Scientist: A phenylalanine in one of the target's loops has several nanobody side chains gathered around it. The target is a bacterial DUF6881 domain-containing protein, and these are the sequences, each numbered sequentially rather than by an antibody scheme.

Target: MSQARSYLRVEWVHDFATEPVMLYSELDDEMWELRKVEVFRNGTAGCADQNGRTGDTKLSKEPLPSIEEIGADPQFKPVEIGADEFEKIWTQYAS

Starting nanobody: QVQLQESGGGLVQPGGSLRLSCAASGSIDIGYWMGWYRQPPGKQREWVATIDGYGKTYYADSVKGRFAISRDNAKNTVYLQMNDLKPEDTAVYYCNANRKLEFSWGQGTQVTVSS

Structure prediction before any mutation:
């Protein structure tokens, strides 16, 4: 069977102009990022996968924390999303 | 990746105070959120406090009014002043640096609040 995948959308609440405000992650069953999209306040984005990246966006060098750990800090608003939502964002910004 | 080292833990009586320090290797710029988490015995790690690059602070309800997080950019150091300590504050305290959900963790420092 294929390895199970999960998808997160994390709103990051801050006032910085140079940091992303929305982060999308495709994760394996051990919470390692397989693909990532960072969306910035001005509407631009950075993308990363195992083959390459755009901008300064990089896949995490560690497993992501659990959704509960991410959401414990009120600056982050994580939501588990479906593969279709992630793929829409990926296609929009990584193509 | 930032490397983090905590210090200042120990044994303290209820009502006492401790100040934890977290030294970061390398420059911590405006994009780093610095924070503290703790892991009580037999429980999962929980968030305690965060300070952003502009110095705005955020606290868990259980510590609000008793703990104060602060940041010294010249020393690349983050502090947690813990006052009016209670037995339920007993935990291993971890410093955290967060840049775009890339979490870096220290090794932890034990805080024990017991008479």

Colleague: That is the target's F16, met by the binder's I30, W33 and Y54. Every structure and outcome here is a computed prediction, with no assay behind it. Each variant is compared with the template, the best design so far.

Scientist: What does the replacement N98A in CDR3 do?

Colleague: It is expected to be an equally strong binder, so the template stays. Alanine loses asparagine's contact with target F76, while binder K100 settles against target E38. The lost contact seems dispensable.

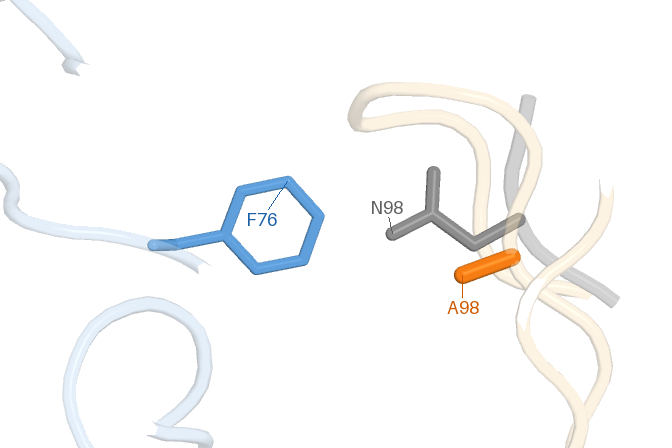
N98A beside target F76, with the old side chain gray, the new one orange and target residues blue. Each close-up shows one of several predicted models, with close polar atoms joined by dashes; the description keeps to bonds found in a majority of the models.

Scientist: And R99P+L101I, both in CDR3?

Colleague: That is expected to be a weaker binder. Proline cannot make R99's salt bridge with target E19, and isoleucine branches differently from the leucine resting against target V10, L23 and F76. The variant cannot be placed reliably, and either change could be responsible.

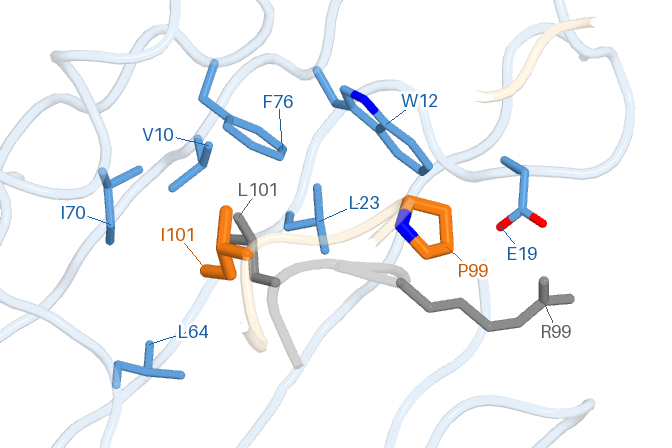
R99P+L101I near target V10, E19, L23 and F76.

Scientist: What about W33D in CDR1 with F103S in CDR3?

Colleague: A far weaker binder is expected. W33 lies against target W12, H14, F16 and Q75, and F103 against target P65. Its binding position is uncertain, but small polar side chains plausibly cannot replace those broad rings.

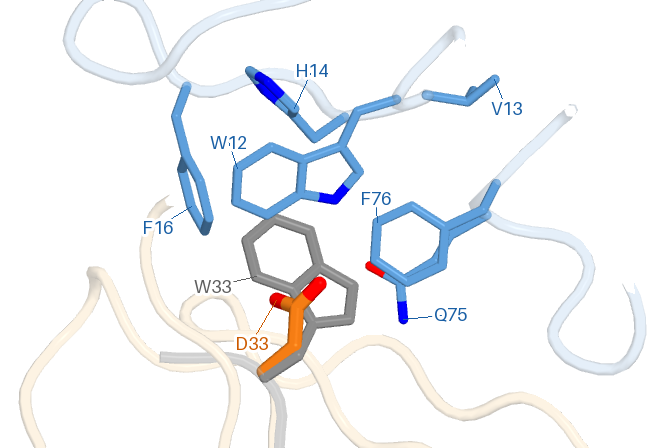
W33D, laid onto the template's pose, near target W12, H14, F16 and Q75.

Scientist: How does Y54I+L101M, in CDR2 and CDR3, fare?

Colleague: It is expected to be a weaker binder, with no dependable placement. Y54's ring against target F16 goes, as does leucine's branched tip. Both newcomers are hydrophobic, so that property alone apparently isn't enough.

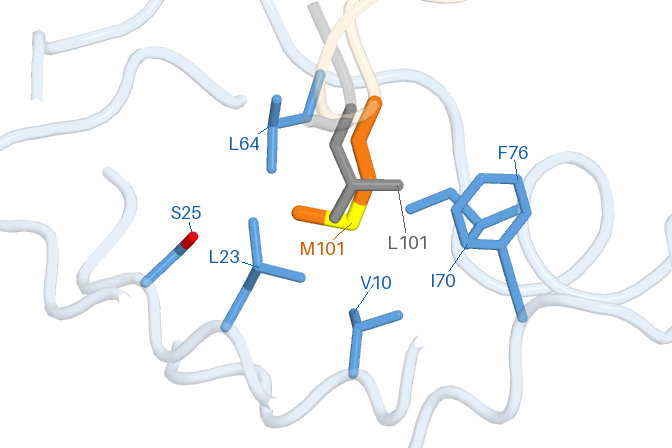
L101M near target V10, L23 and F76.

Scientist: And I30Y+Y58W, in CDR1 and CDR2?

Colleague: Expect neither a stronger nor a weaker binder. Y30 keeps the contact with target F16 and adds a hydrogen bond to target T18. W58 reaches target Q75, where tyrosine had no steady partner. Despite these additions, the template stays.

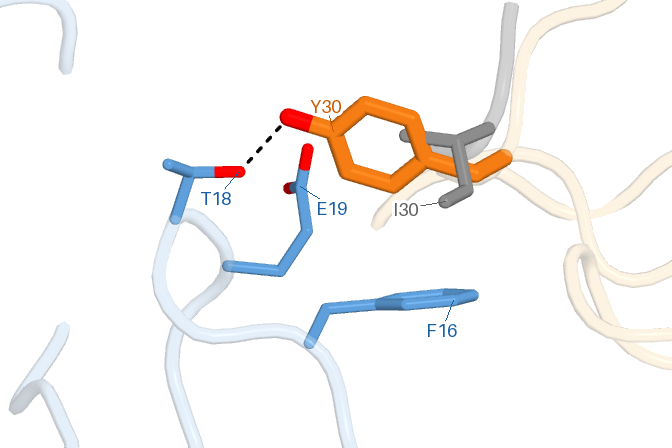
I30Y near target F16, T18 and E19.

Scientist: What of L101I+E102W in CDR3?

Colleague: This pair is expected to make a weaker binder. Besides reshaping residue 101, it puts a bulky ring where glutamate grazes target S60 and K61. Either might fit poorly, but the modelled complex is too uncertain to tell.

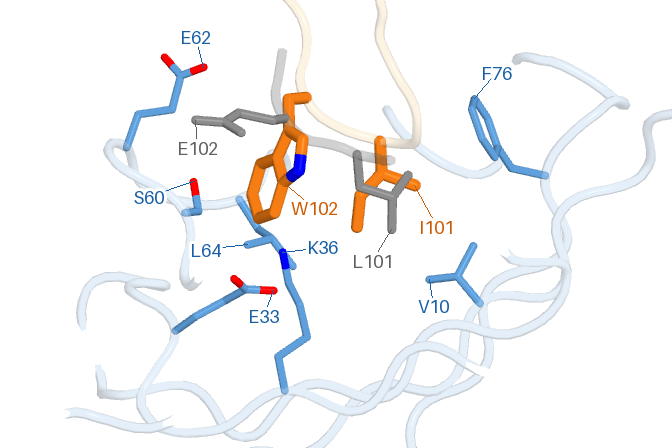
L101I+E102W near target V10, S60, E62 and F76.

Scientist: And Y54P+Y58H in CDR2?

Colleague: It is expected to be a comparable binder and isn't kept. Proline still touches target F16, and histidine reaches target Q75. Meanwhile, binder W33 loses target F16 and binder N98 loses target F76, so gains and losses may cancel.

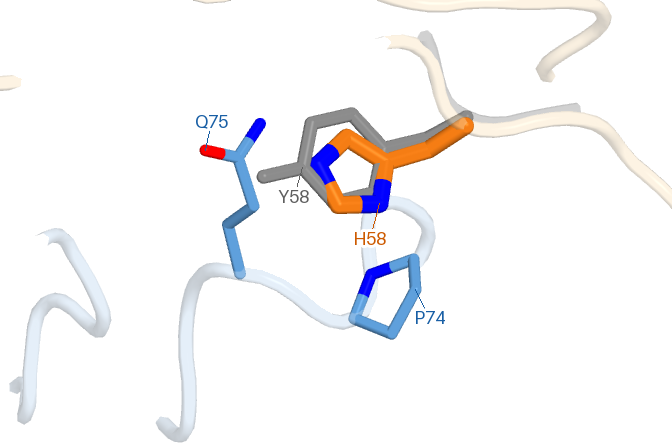
Y58H beside target P74 and Q75.

Scientist: How about Y54M+F103I?

Colleague: The expectation is a weaker binder, without a trustworthy pose. The rings meeting target F16 and P65 both become aliphatic chains. Flat rings often sit well against proline, so losing F103 may matter, though this pair cannot show it.

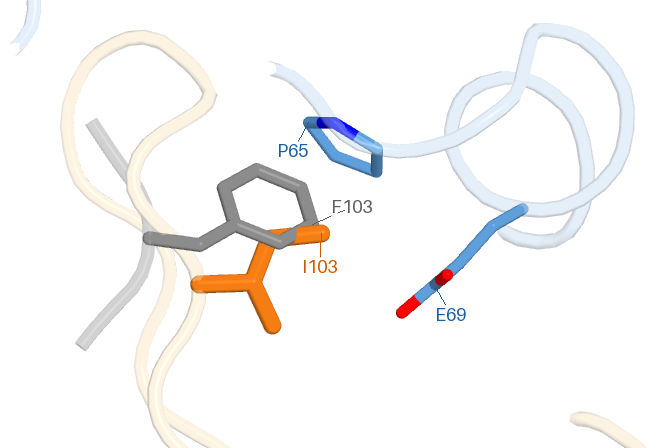
F103I near target P65 and E69.

Scientist: What happens with G53S in CDR2 plus L101K?

Colleague: That variant is expected to be a weaker binder. G53 only brushes target F16, while lysine brings charge to leucine's place among target V10, L23 and F76. Burying charge is usually costly, although the new arrangement is unresolved and serine could contribute.

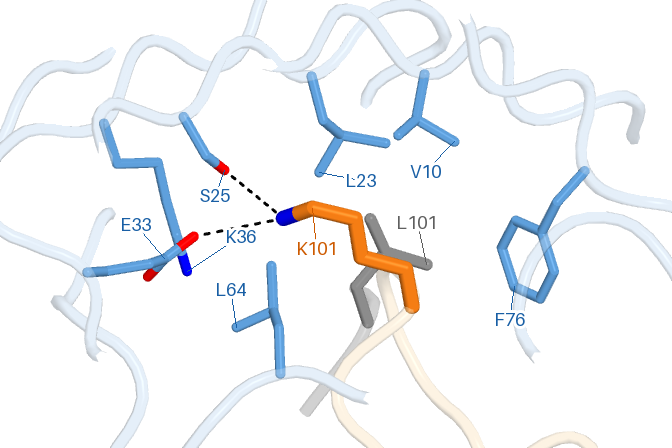
L101K near target V10, L23 and F76.

Scientist: And D29T in CDR1 with E102L?

Colleague: A weaker binder is expected, with no clear docking position. D29 has no lasting target contact, whereas E102 lies near target K61. Losing a negative charge beside that lysine might hurt, but the contacts say little.

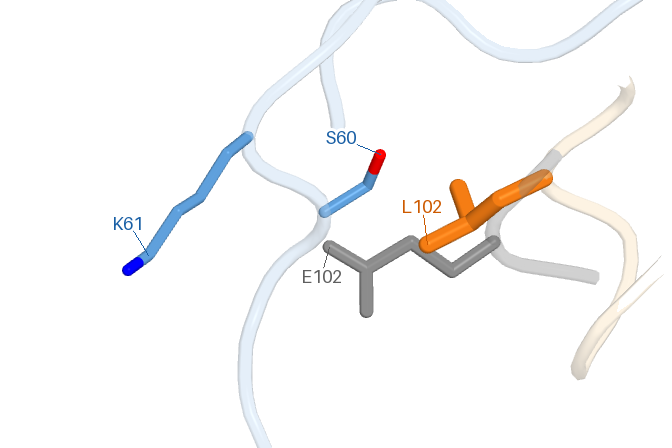
E102L beside target S60 and K61.

Scientist: What does N98L do alone?

Colleague: It is expected to be a weaker binder, and its placement is doubtful. Asparagine touches target F76, yet alanine is tolerated here. Perhaps leucine's bulk crowds the spot or disturbs CDR3.

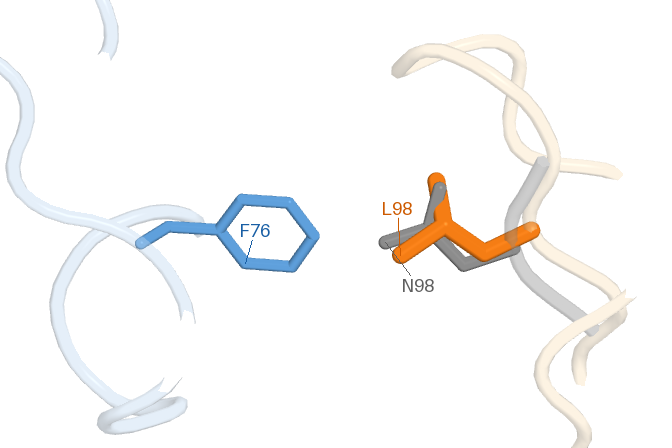
N98L beside target F76.

Scientist: And G53D+F103Y?

Colleague: Together they are expected to give a weaker binder. One adds charge near target F16, the other a hydroxyl to the ring against target P65. With the pose unsettled, their effects cannot be separated.

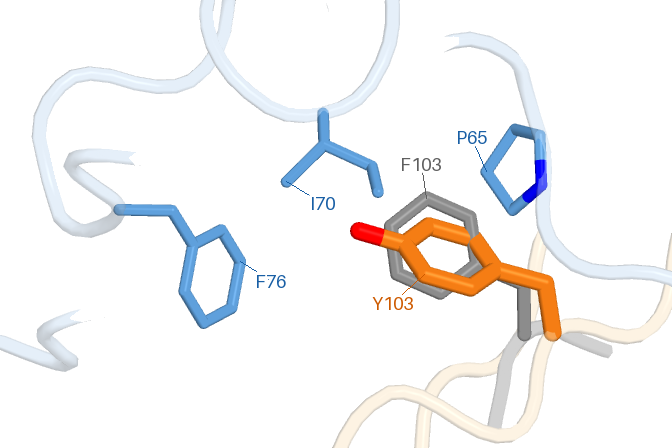
F103Y near target P65, I70 and F76.

Scientist: What about R99G?

Colleague: Expect a weaker binder, again without a reliable placement. Glycine gives up the salt bridge to target E19 and may loosen the loop. This single replacement suggests that the arginine matters.

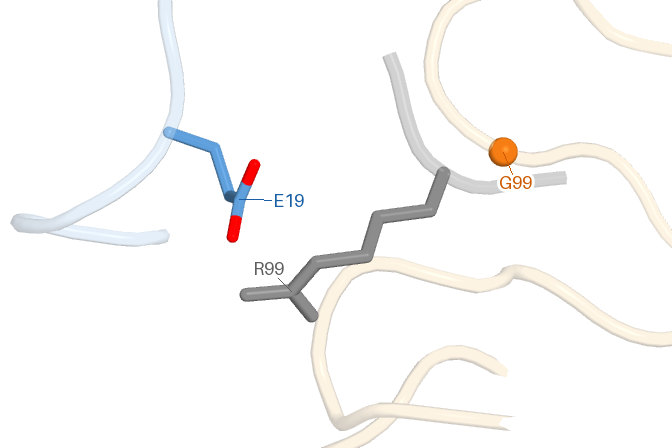
R99G beside target E19.

Scientist: And E102D?

Colleague: It is expected to be a weaker binder, its pose uncertain. Aspartate keeps the charge but is a carbon shorter. Reach toward target S60 and K61 may matter, though glutamate's faint contacts hardly explain the result.

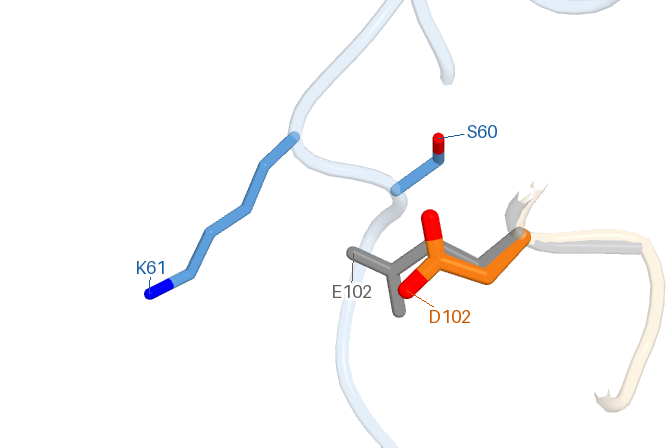
E102D beside target S60 and K61.

Scientist: How does Y54N+Y58F fare?

Colleague: It is expected to be a far stronger binder and becomes the template. N54 still meets target F16, and F58, lacking tyrosine's hydroxyl, gains target Q75. Tryptophan and histidine reach Q75 too, without an overall gain, so that contact doesn't explain the jump. Neither replacement can take sole credit.

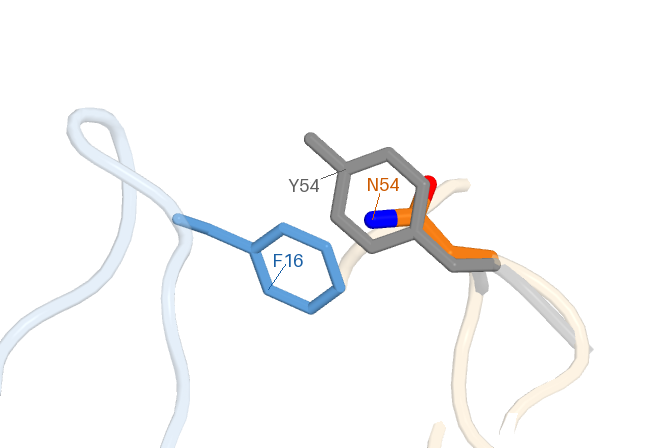
Y54N beside target F16.

Scientist: What does K100R in CDR3 do to this template?

Colleague: A stronger binder is expected, and it is carried forward. Like lysine here, arginine touches target W12 and P20 and forms salt bridges with target E19 and E38. It also lies against E38 and hydrogen-bonds to the backbone of target T18, while binder L101 regains target L23. Arginine's broad guanidinium group probably suits this acidic patch by bonding in several directions.

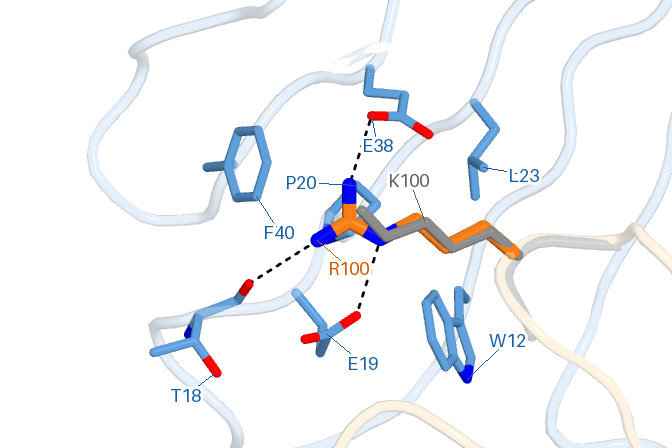
K100R among target W12, T18, E19, P20 and E38.

Scientist: And G53V+F103Y?

Colleague: This is expected to be a stronger binder, and it becomes the template. Valine turns a glancing contact with target F16 into a firm one, and tyrosine stays against target P65. Binder W33 gains target E19 and a hydrogen bond to target Q75, and binder E102 settles against target K61. In exchange, binder I30, W33 and R100 lose target F16, H14 and W12, respectively. F103Y also appears in the losing pair with G53D, hinting that F16 prefers a nonpolar neighbor at 53, though the templates differ.

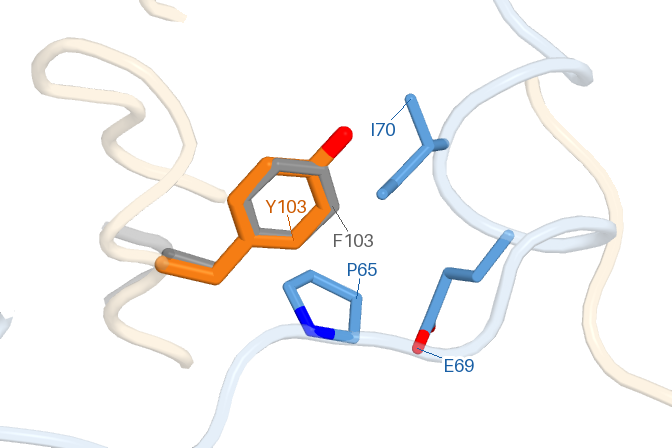
F103Y near target P65, E69 and I70.

Scientist: Which design is best overall?

Colleague: The one carrying G53V+Y54N+Y58F+K100R+F103Y. It has a confidently modelled interface and is expected to be a far stronger binder than the start.

Its sequence is: QVQLQESGGGLVQPGGSLRLSCAASGSIDIGYWMGWYRQPPGKQREWVATIDVNGKTFYADSVKGRFAISRDNAKNTVYLQMNDLKPEDTAVYYCNANRRLEYSWGQGTQVTVSS

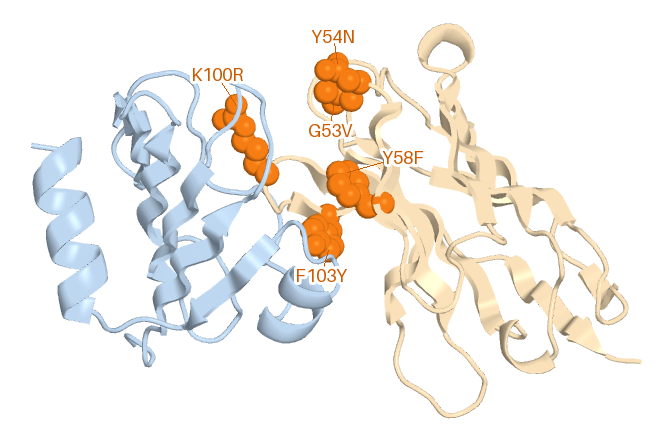
The final complex, with the target pale blue, the binder pale orange and side chains differing from the start as orange spheres.

Scientist: So what does this target want from a binder?

Colleague: The predictions favor surrounding target F16 with the binder's W33, D52, V53 and N54, with F58 against target Q75. In CDR3, they favor arginines at 99 and 100 for target E19 and E38, leucine at 101 for hydrophobic V10, L23 and F76, glutamate at 102 beside K61, and an aromatic ring at 103 against P65. Binder R45, W47 and T50 also engage the target's stretch from E69 to P74, but no variant tests them.

The clearest things to avoid are leucine at binder position 98, glycine at 99 and aspartate at 102. Replacing L101, or stripping the rings from 33 and 103, also accompanies weaker predicted binding, though that evidence comes only from paired replacements.